# Side-chain changes at an antibody interface with cytochrome b-c1 complex subunit 7

The surface that the binder covers on cytochrome b-c1 complex subunit 7 is largely helical, with a few loop residues, and it mixes aromatic and aliphatic side chains with polar ones. The target is a bilaterian subunit of mitochondrial respiratory complex III.

Target sequence: MSKYVARVGPAVFSKLGKWAYNMSGFNQYGLYRDDCLYENEDVAEAVRRLPRKLYDERNYRILRALHLSMTKTILPKEQWTKYEEDIKYLEPYLNEVQKEREEREEWSKTH

The binder is an antibody Fv, composed of a heavy (VH) and a light (VL) variable domain.

Starting design: VH: EVTLKESGPALVKPTQTLTLTCTFSGFSPTYIFVLEGWIRQPPGKALEWLANIELFDRKVYNPSLKNRLTISKDTSKNQVVLTMTNMDPVDTATYYCARLSLDDGLVWGQGTMVTVSS VL: DIQMTQSPSSLSASVGDRVTITCLASEDIDDELAWYQQKPGKAPKLLIYAADTLQSGVPSRFSGSGSGTDYTLTISSLQPEDFATYYCQQEDDYPWTFGGGTKVEIK

Here is the predicted structure of the unmutated complex.
Amino acid sequence: MSKYVARVGPAVFSKLGKWAYNMSGFNQYGLYRDDCLYENEDVAEAVRRLPRKLYDERNYRILRALHLSMTKTILPKEQWTKYEEDIKYLEPYLNEVQKEREEREEWSKTH
Amino acid sequence: EVTLKESGPALVKPTQTLTLTCTFSGFSPTYIFVLEGWIRQPPGKALEWLANIELFDRKVYNPSLKNRLTISKDTSKNQVVLTMTNMDPVDTATYYCARLSLDDGLVWGQGTMVTVSS
Amino acid sequence: DIQMTQSPSSLSASVGDRVTITCLASEDIDDELAWYQQKPGKAPKLLIYAADTLQSGVPSRFSGSGSGTDYTLTISSLQPEDFATYYCQQEDDYPWTFGGGTKVEIK
Repeated sequence: MSKYVARVGPAVFSKLGKWAYNMSGFNQYGLYRDDCLYENEDVAEAVRRLPRKLYDERNYRILRALHLSMTKTILPKEQWTKYEEDIKYLEPYLNEVQKEREEREEWSKTH
Repeated sequence: EVTLKESGPALVKPTQTLTLTCTFSGFSPTYIFVLEGWIRQPPGKALEWLANIELFDRKVYNPSLKNRLTISKDTSKNQVVLTMTNMDPVDTATYYCARLSLDDGLVWGQGTMVTVSS
Repeated sequence: DIQMTQSPSSLSASVGDRVTITCLASEDIDDELAWYQQKPGKAPKLLIYAADTLQSGVPSRFSGSGSGTDYTLTISSLQPEDFATYYCQQEDDYPWTFGGGTKVEIK
């Protein structure tokens, strides 16, 4: 039960930090960290809850990254996503979705 | 937990091609991005980075070993393969694979000793 | 290529001593520095990443500091299990390069 709630937030805030961010390579494609979550049920629901603007911006970044991948190129360095400017846009929605699921599971255990 | 295991020959003759395989197991992915690579260490000497394979199959090689290294990934087998041509006794080393991800951090294999001699 | 100059190459110390190992980069590496511990016959073990961030499970007697080109690993109170060779590694730019190592021996 607690596994779902803890894993996304604390690791990111606790100093996984700039080191892992810059070495992961996703920023060279102009992606934000939250664009790169594996699609499980919680992530899919969180994405469905996004305001239209954030949803459309996410889709643009993903489509751009796919195009760069297919052409075997990366963005010019000045356009790479920077750690300090990475927006954790999905995190509030994902936290809410995970909290709701934990509450449902706790209810099922007692009823 | 992701675990890594190197496999390949322990003994290679000079001029032969070395092929090393790193097999990954364990599944806890939060993020789709991983960085996989190879590092070697000659006996009693410092570590030397060899090659990485990044997101979207982008490959980066140590320029001091250019033209000798090829790294590839077989996602269906959870494997990363290093090929090194024209082996020489100076290439005798322990070869490690390593994997970096945001969800598992940095994980090293146990290493495999490769001896190059007649 | 970014050269990493590590000093000292070896040192002898007693249990309980404060040990300091330094790593100098030939150019600014923007805190993209890791410290590893390696015991004979074993794979390197990550101690510190991003210059100053302690890896999970590593004892708090280990700490990292520095910025720019000058970086330091400190063991505040050396323990018998800390016998090892220590390496720094820059990950700011390819090719990734390691320091020459510091062998820590107990007197």

All structures and effects on binding described here come from computation, and none from experiment. Residues are numbered sequentially along each chain, not by an antibody scheme. Each mutant is made from, and compared with, the best design so far, called the parent. The first parent is the starting design, which cannot be placed reliably on the target.

## Mutant 1

The predicted effect of VH p.Pro29Leu / VL p.Glu32Phe on binding is roughly neutral. Leucine relaxes a backbone constraint in CDR-H1, and phenylalanine replaces a negative charge in CDR-L1 with an aromatic ring. Neither design has a dependable binding geometry, so contacts cannot explain the result. The parent is retained.

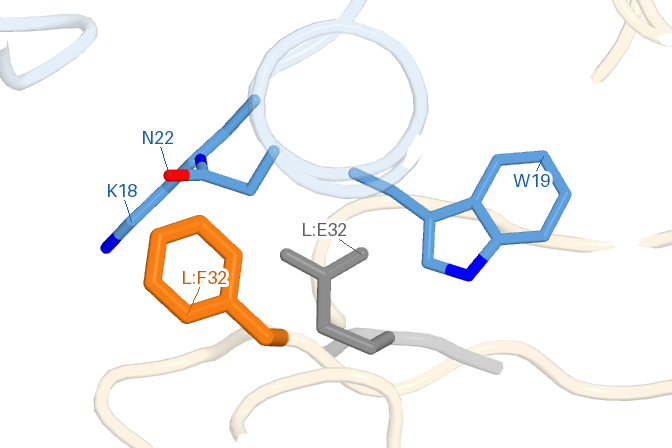
VL p.Glu32Phe is shown beside target Lys18, Trp19 and Asn22, with the old side chain in gray, the new one in orange and target residues in blue. In every panel, a dashed line is a polar contact in that particular model; the description keeps to bonds found in a majority of the models.

## Mutant 2

The expected effect of VH p.Phe56Ile / VL p.Ala50Pro on affinity is detrimental. CDR-H2 trades an aromatic ring for a smaller branched side chain, while proline restricts the backbone of CDR-L2. Either could be responsible, since both complexes are too uncertain to assign contacts. Neither mutation is kept.

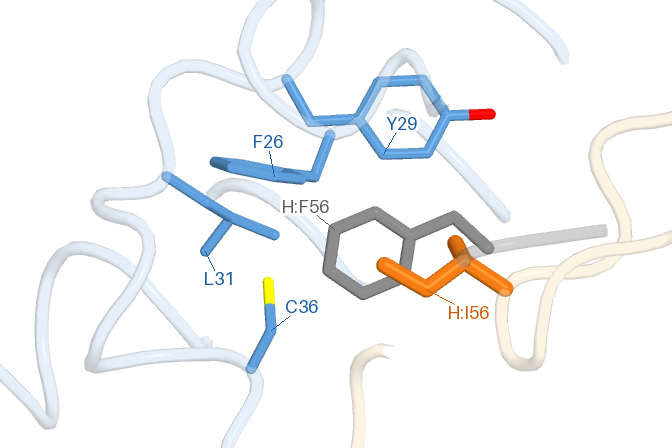
VH p.Phe56Ile is shown near target Phe26, Tyr29, Leu31 and Cys36, with the old binder superimposed on the new pose.

## Mutant 3

Following VH p.Glu54Trp, binding to the target is predicted to be enhanced. The complex now has a defined arrangement, in which VH Trp54 of CDR-H2 hydrogen-bonds to the backbone of target Met23. Unlike glutamate, tryptophan can donate a hydrogen bond to a carbonyl, and its uncharged ring is less costly to bury; both properties plausibly contribute. This mutant becomes the parent.

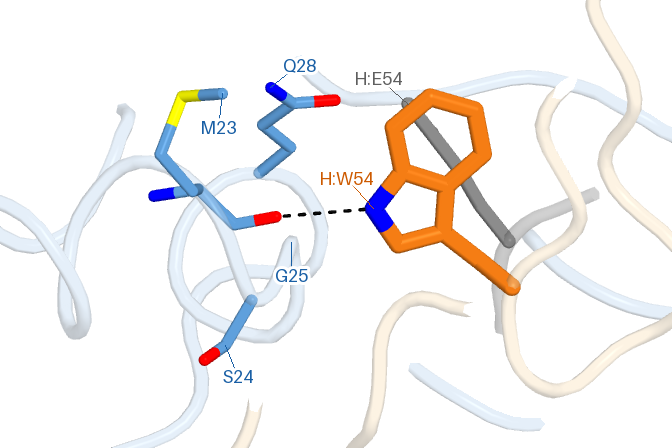
VH p.Glu54Trp is shown with target Met23, Ser24, Gly25 and Gln28.

## Mutant 4

After VH p.Val60Phe / VL p.Glu32Phe, the binder is expected to hold the target far more loosely than the parent does. In the parent, VH Val60 has no persistent target contact and VL Glu32 only grazes target Trp19. With phenylalanine at both sites, no reliable placement remains. Such marginal contacts do not explain so large a loss, and the pair is discarded.

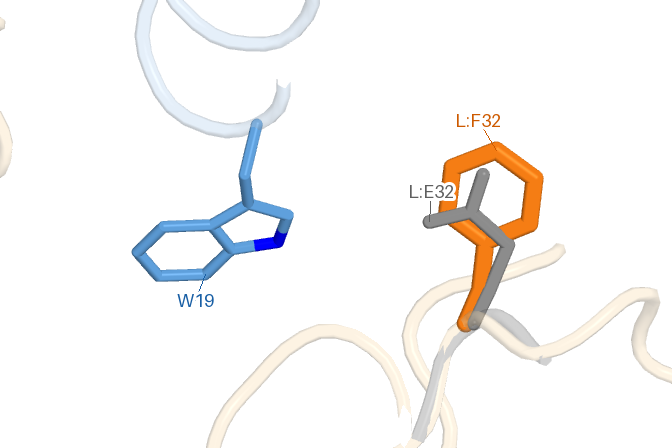
VL p.Glu32Phe is shown beside target Trp19, with the mutant superimposed on the parent's pose.

## Mutant 5

The computed effect of VL p.Tyr94Trp on binding is about neutral. Neither aromatic side chain engages the target consistently from this CDR-L3 position, so the larger ring apparently has nothing to rest against in this orientation. The parent is unchanged.

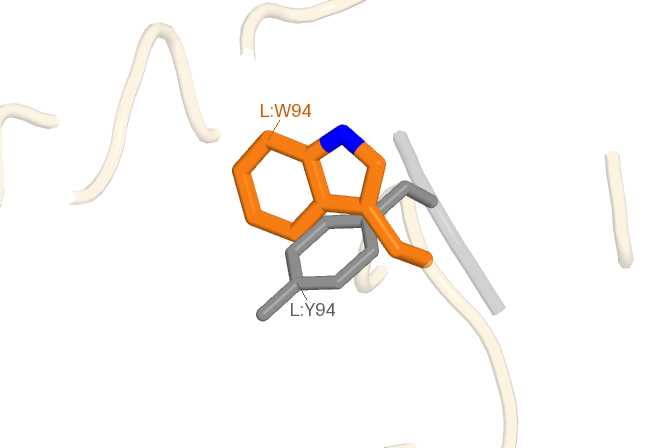
VL p.Tyr94Trp is shown with no target residue near enough to be drawn.

## Mutant 6

For VH p.Thr30Tyr / VL p.Glu91Leu / VL p.Tyr94Trp / VL p.Pro95Thr, the predicted effect on affinity is strongly beneficial. The binder shifts on the target. Whereas VH Thr30 made a main-chain hydrogen bond with target Tyr38, VH Tyr30 lies against target Arg33, Leu37, Glu91 and Leu94 and hydrogen-bonds to Asn95, a mixed surface that seems suited to a ring with a polar tip. VH Tyr31 takes over the bond to target Tyr38, leaving Arg33 and Leu37. VH Pro29 reaches target Leu94 and Gln98, while VH Ile32 loses its backbone bond to target Cys36.

In CDR-L3, VL Leu91 stays against target Trp19 without the glutamate's hydrogen bond, VL Trp94 meets target Tyr29, and VL Thr95, like the proline, has no lasting contact. VL p.Tyr94Trp was neutral alone, so any benefit from it presumably depends on the other changes. No single mutation can be credited, and all four pass into the new parent.

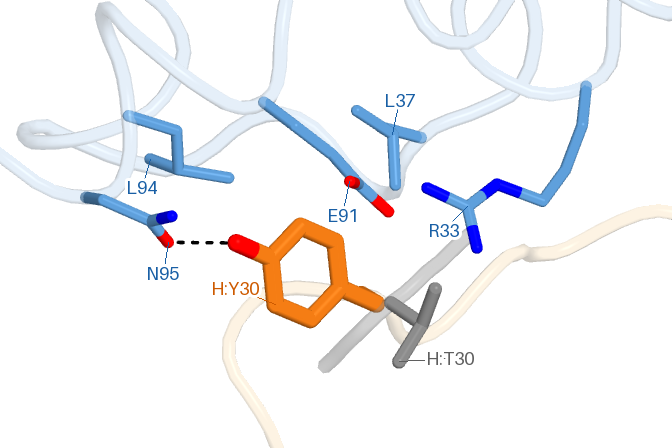
VH p.Thr30Tyr is shown among target Arg33, Leu37, Glu91, Leu94 and Asn95, with the old binder superimposed on the new pose.

## Mutant 7

Following VH p.Tyr30Ser / VH p.Tyr31Phe / VH p.Arg58Ile / VH p.Leu102Ile, modelled binding is greatly reduced. The mutant has no well-defined orientation. Serine is too short to cover the surface under VH Tyr30, and isoleucine cannot reproduce the hydrogen bond from VH Arg58 to target Tyr29. These seem likelier causes than the conservative changes at VH Tyr31, which adjoins target Tyr38, and VH Leu102, which contacts target Ala20, Phe26 and Arg33, but none is isolated. The parent stands.

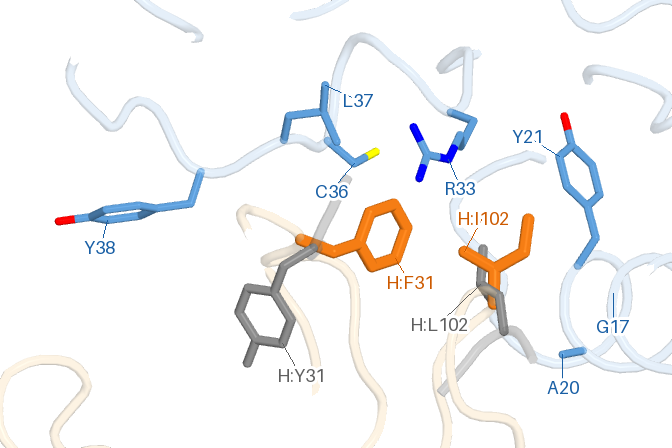
VH p.Leu102Ile and VH p.Tyr31Phe are shown with target Gly17, Ala20, Tyr21, Arg33, Cys36, Leu37 and Tyr38.

## Mutant 8

After VH p.Trp54Gly / VL p.Glu32Phe, the binder's predicted hold on the target is much looser than the parent's. In the parent, VH Trp54 hydrogen-bonds to the backbone of target Ser24 and covers Gly25, Phe26 and Tyr29, while VL Glu32 rests on target Met23. Glycine removes the entire indole, which may be why the mutant cannot be positioned with confidence, although the VL change could contribute. Both are rejected.

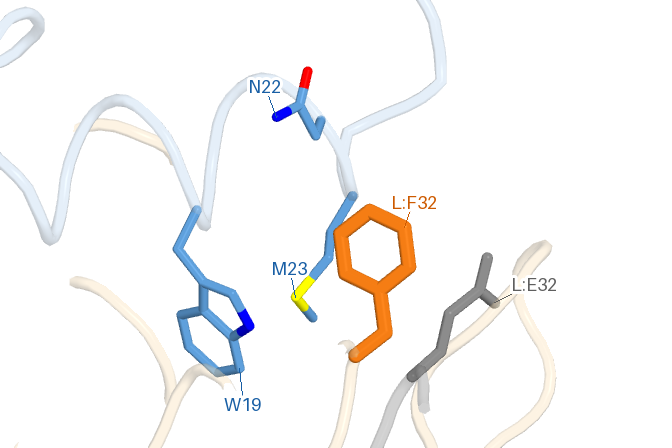
VL p.Glu32Phe is shown with target Trp19, Asn22 and Met23.

## Mutant 9

The predicted effect of VH p.Tyr30Lys / VH p.Val34Gln / VH p.Phe56Asp / VH p.Asp103Leu on binding is severely detrimental. Besides removing the ring of VH Tyr30, the mutant puts polar groups where VH Val34 meets target Ser24 and Phe26, and where VH Phe56 meets target Leu31, Ala65 and Leu66. A carboxylate on that last, nonpolar patch is probably costly. VH Asp103 only brushes target Leu16, so it has little contact to lose. No credible complex emerges, and the parent is kept.

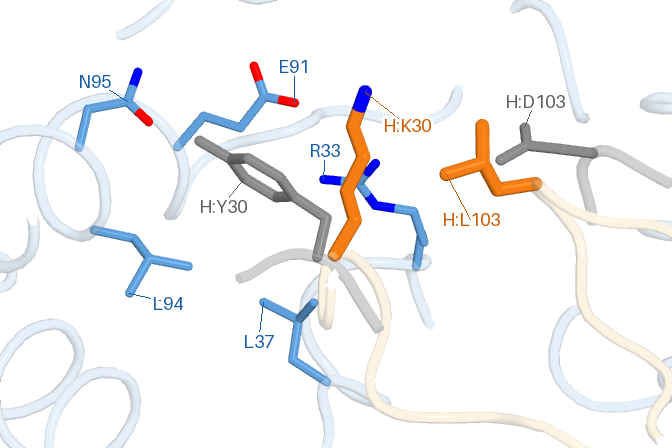
VH p.Tyr30Lys and VH p.Asp103Leu are shown with target Arg33, Leu37, Glu91, Leu94 and Asn95, the mutant being superimposed on the parent's pose.

## Mutant 10

For VH p.Tyr31Leu / VH p.Trp54Leu / VH p.Phe56Trp / VH p.Gly105Leu, the expected effect on affinity is highly detrimental. The binding geometry becomes uncertain. Leucines replace the VH ring beside target Tyr38 and the VH indole bonded to target Ser24. Bulk is added at VH 56, facing target Leu31, Ala65 and Leu66, and at VH 105, where glycine skims target Leu16, Trp19 and Ala20. All the new residues are hydrophobic, which suggests that shape and hydrogen bonding matter as well. None is retained.

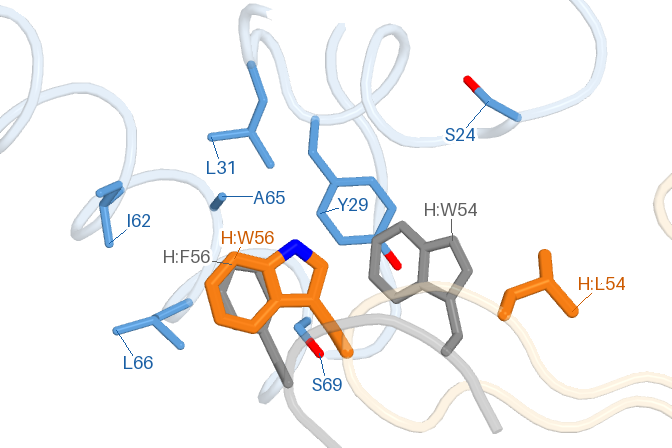
VH p.Phe56Trp and VH p.Trp54Leu are shown with target Ser24, Tyr29, Leu31, Ile62, Ala65, Leu66 and Ser69.

## Mutant 11

Following VH p.Phe56Asn / VL p.Glu32Arg, computed binding is sharply reduced. Asparagine offers a small amide to the nonpolar target patch that VH Phe56 covered, and arginine reverses the charge beside target Met23. The mutant lacks a trustworthy pose and is dropped. The result fits a preference for phenylalanine at VH 56, although every replacement so far has come with other mutations.

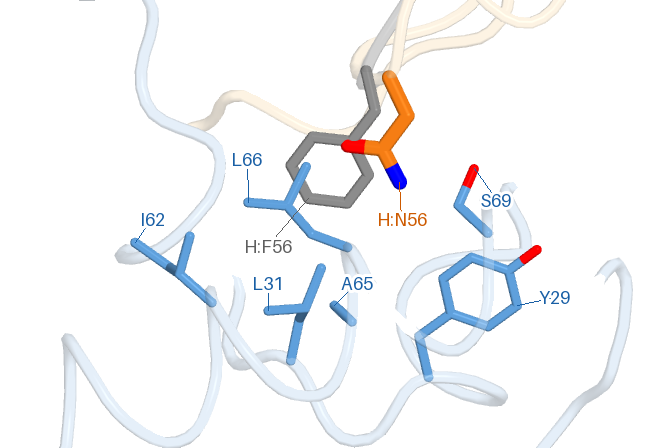
VH p.Phe56Asn is shown with target Tyr29, Leu31, Ile62, Ala65, Leu66 and Ser69, the mutant being superimposed on the parent's pose.

## Mutant 12

After VH p.Ile32Val / VH p.Leu55Met / VL p.Leu91Gly / VL p.Trp94Tyr, the binder is predicted to grip the target far less tightly than the parent does. The pose shifts. VH Val32 exchanges target Leu37 for Tyr38 and forms a backbone bond with target Cys36, while VH Met55 loses the leucine's contact with that cysteine. VL Gly91 gives up target Trp19, and VL Tyr94 leaves target Tyr29 for Gly25 and a hydrogen bond to Gln28.

VH Pro29 and Tyr30 also lose contacts with target Glu91, Leu94 and Gln98, and VH 30 again pairs with the backbone of target Tyr38, as it did before mutant 6. The new hydrogen bonds apparently do not compensate, and the parent remains.

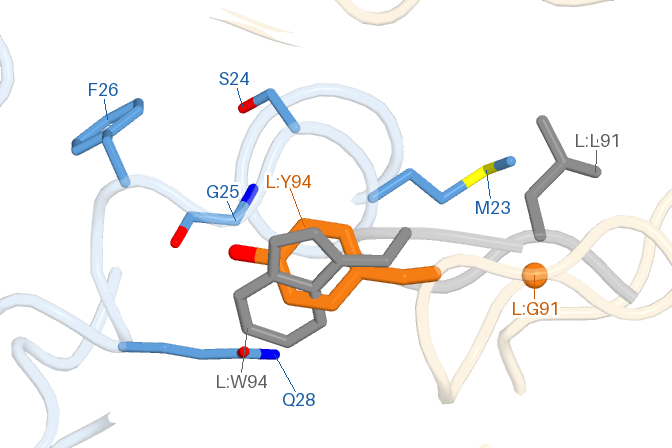
VL p.Trp94Tyr and VL p.Leu91Gly are shown with target Met23, Ser24, Gly25, Phe26 and Gln28, the old binder being superimposed on the new pose.

## Mutant 13

The modelled effect of VL p.Thr53Asp / VL p.Leu91Gly on binding is favorable. VL Thr53 in CDR-L2 scarcely reaches target Lys15, whereas aspartate forms a salt bridge with it. VL Gly91 loses the leucine's contact with target Trp19 and only grazes Met23. VH Leu102 also leaves target Ala20, and VL Glu32 leaves target Met23. The charge pair plausibly outweighs these losses, but the two mutations are not tested separately. Both enter the new parent.

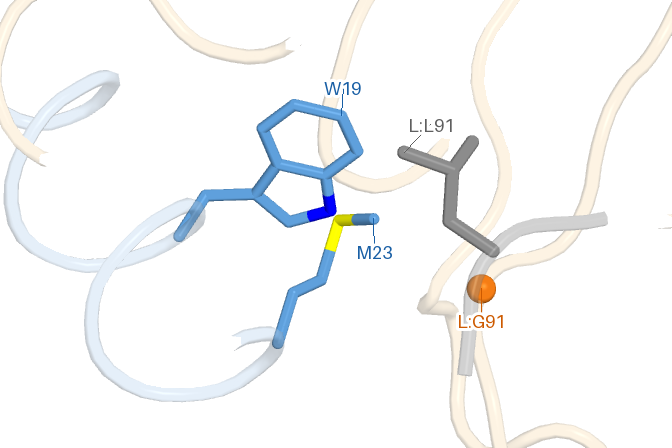
VL p.Leu91Gly is shown with target Trp19 and Met23.

## Mutant 14

For VH p.Tyr30Arg / VH p.Ile32Leu, the predicted effect on affinity is detrimental. VH Arg30 gains a salt bridge with target Glu91 but gives up the tyrosine's contacts with target Leu37, Leu94 and Asn95. VH Leu32 preserves those of isoleucine with target Arg33, Cys36 and Leu37. Elsewhere, VH Leu102 gains target Ala20 and Arg33, while VH Asn78 loses its hydrogen bond to target Tyr38. A salt bridge appears to be a poor exchange for the ring's broad coverage, and the mutant is set aside.

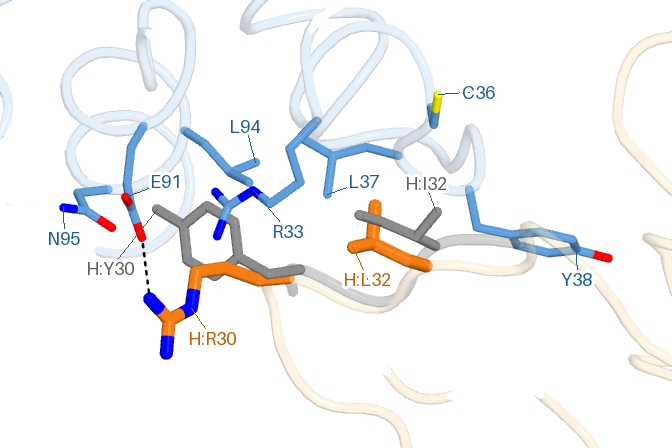
VH p.Tyr30Arg and VH p.Ile32Leu are shown with target Arg33, Cys36, Leu37, Tyr38, Glu91, Leu94 and Asn95.

## Mutant 15

Following VH p.Val34Gln / VH p.Asp103Arg / VL p.Gln89Ile / VL p.Trp94Asn, binding is expected to be greatly reduced. VH Gln34 loses the valine's contacts with target Ser24 and Phe26. VL Asn94 merely skirts the surface, whereas tryptophan bonded to the backbone of target Ser24 and lay against Gly25 and Tyr29. VH 103 remains marginal to target Leu16, and VL 89 loses a slight contact with target Met23. The binder shifts, drawing VH Tyr30 from target Leu37 and Glu91 toward Tyr38. Poorer central packing is a likely cause, and the parent is retained.

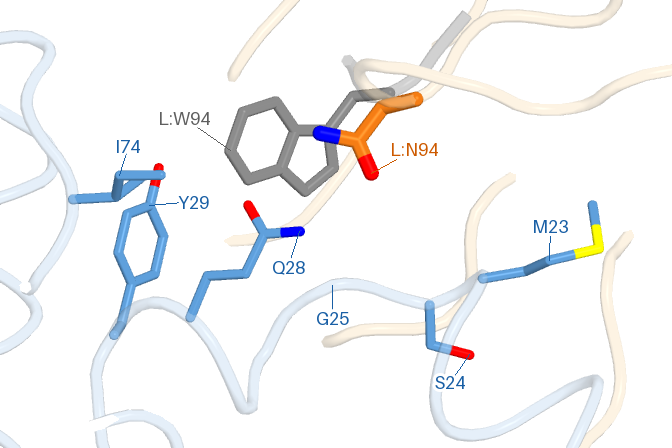
VL p.Trp94Asn is shown with target Met23, Ser24, Gly25, Gln28, Tyr29 and Ile74.

## Mutant 16

After VL p.Tyr49Val, the binder's computed hold on the target is far looser than the parent's. This framework tyrosine lies across target Lys15, Leu16 and Trp19 and hydrogen-bonds to the Leu16 backbone. Valine, shorter and without a hydroxyl, reaches only Trp19. Across the interface, VH Pro29 and Tyr30 lose target Gln98, Glu91 and Asn95, and gains such as a hydrogen bond from VL Trp94 to target Gln28 do not make up the difference. Because the mutation is isolated, it points to VL Tyr49 as an anchor, and the tyrosine stays.

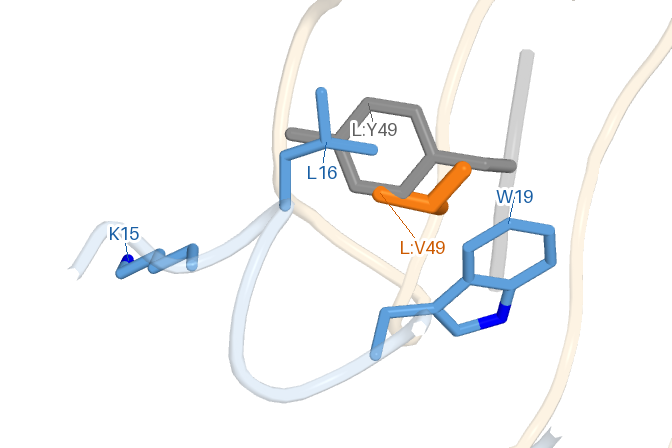
VL p.Tyr49Val is shown with target Lys15, Leu16 and Trp19.

## Mutant 17

The predicted effect of VH p.Pro29Thr / VH p.Trp54Ile on binding is strongly detrimental. VH Ile54 keeps neither the indole's bond to target Ser24 nor its contacts with Gly25, Phe26 and Tyr29. VH Thr29 lightly touches target Tyr4 and Tyr38, whereas proline rested on Gln98. In the shifted pose, VH Tyr30 loses target Glu91, Leu94 and Asn95. Taken with mutant 3, this implicates the missing tryptophan without excluding a role for the proline. Neither mutation is adopted.

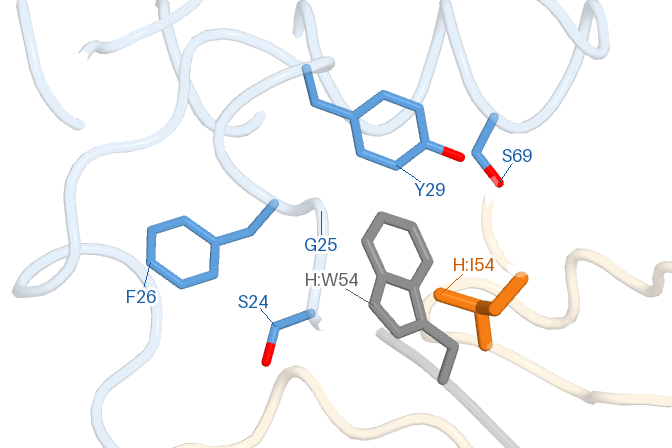
VH p.Trp54Ile is shown with target Ser24, Gly25, Phe26, Tyr29 and Ser69.

## Mutant 18

For VH p.Leu55Lys / VH p.Arg58Glu / VL p.Tyr49Ala / VL p.Gly91Arg, the expected effect on affinity is severely detrimental. No dependable complex is obtained. Alanine removes the ring that spans target Lys15, Leu16 and Trp19, which mutant 16 suggests could suffice. The other changes introduce charges near target Cys36 and Met23 and reverse the charge of the VH residue bonded to target Tyr29. The parent is kept.

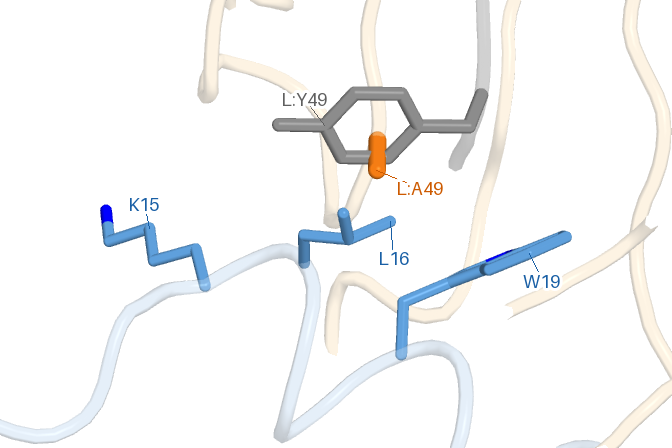
VL p.Tyr49Ala is shown with target Lys15, Leu16 and Trp19.

## The resulting design and what the predictions favor

The best design overall is mutant 13, which has a confidently modelled interface and is predicted to bind far better than the starting design. It carries VH p.Thr30Tyr / VH p.Glu54Trp / VL p.Thr53Asp / VL p.Glu91Gly / VL p.Tyr94Trp / VL p.Pro95Thr.

Final design: VH: EVTLKESGPALVKPTQTLTLTCTFSGFSPYYIFVLEGWIRQPPGKALEWLANIWLFDRKVYNPSLKNRLTISKDTSKNQVVLTMTNMDPVDTATYYCARLSLDDGLVWGQGTMVTVSS VL: DIQMTQSPSSLSASVGDRVTITCLASEDIDDELAWYQQKPGKAPKLLIYAADDLQSGVPSRFSGSGSGTDYTLTISSLQPEDFATYYCQQGDDWTWTFGGGTKVEIK

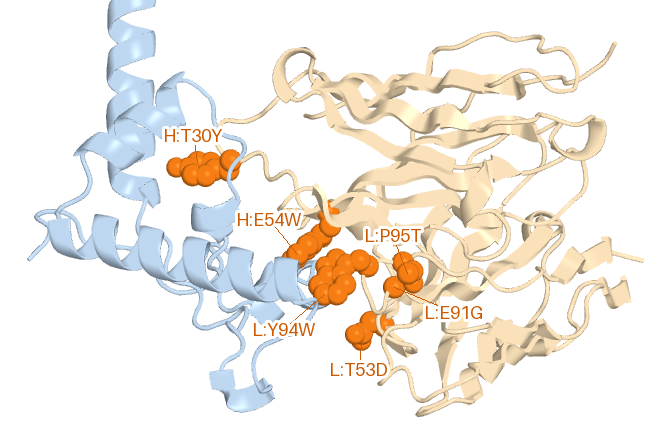
The whole final complex is shown with the target in pale blue, the binder in pale orange and side chains that differ from the start as orange spheres.

The predictions favor aromatic side chains that combine broad packing with a hydrogen bond. Single mutations support tryptophan at VH 54, over target Ser24 to Tyr29, and tyrosine at VL 49, against target Lys15, Leu16 and Trp19. Combined mutations point less directly to tyrosine at VH 30, between target Leu37 and the helix bearing Asn95, and to tryptophan at VL 94, beside target Gly25 and Tyr29.

Around these, the favored design places phenylalanine at VH 56 on target Leu31, Ala65 and Leu66, and aliphatic residues at VH 32, 34, 55, 100 and 102. Its polar groups have defined partners: VL Asp53 pairs with target Lys15, VH Arg58 with target Tyr29, and VH Tyr31, Thr75 and Asn78 with target Tyr38. The predictions argue against shrinking the aromatic anchors, putting polar or charged groups at VH 34 or 56, and accepting a new hydrogen bond or salt bridge at the cost of the packing around VH Tyr30.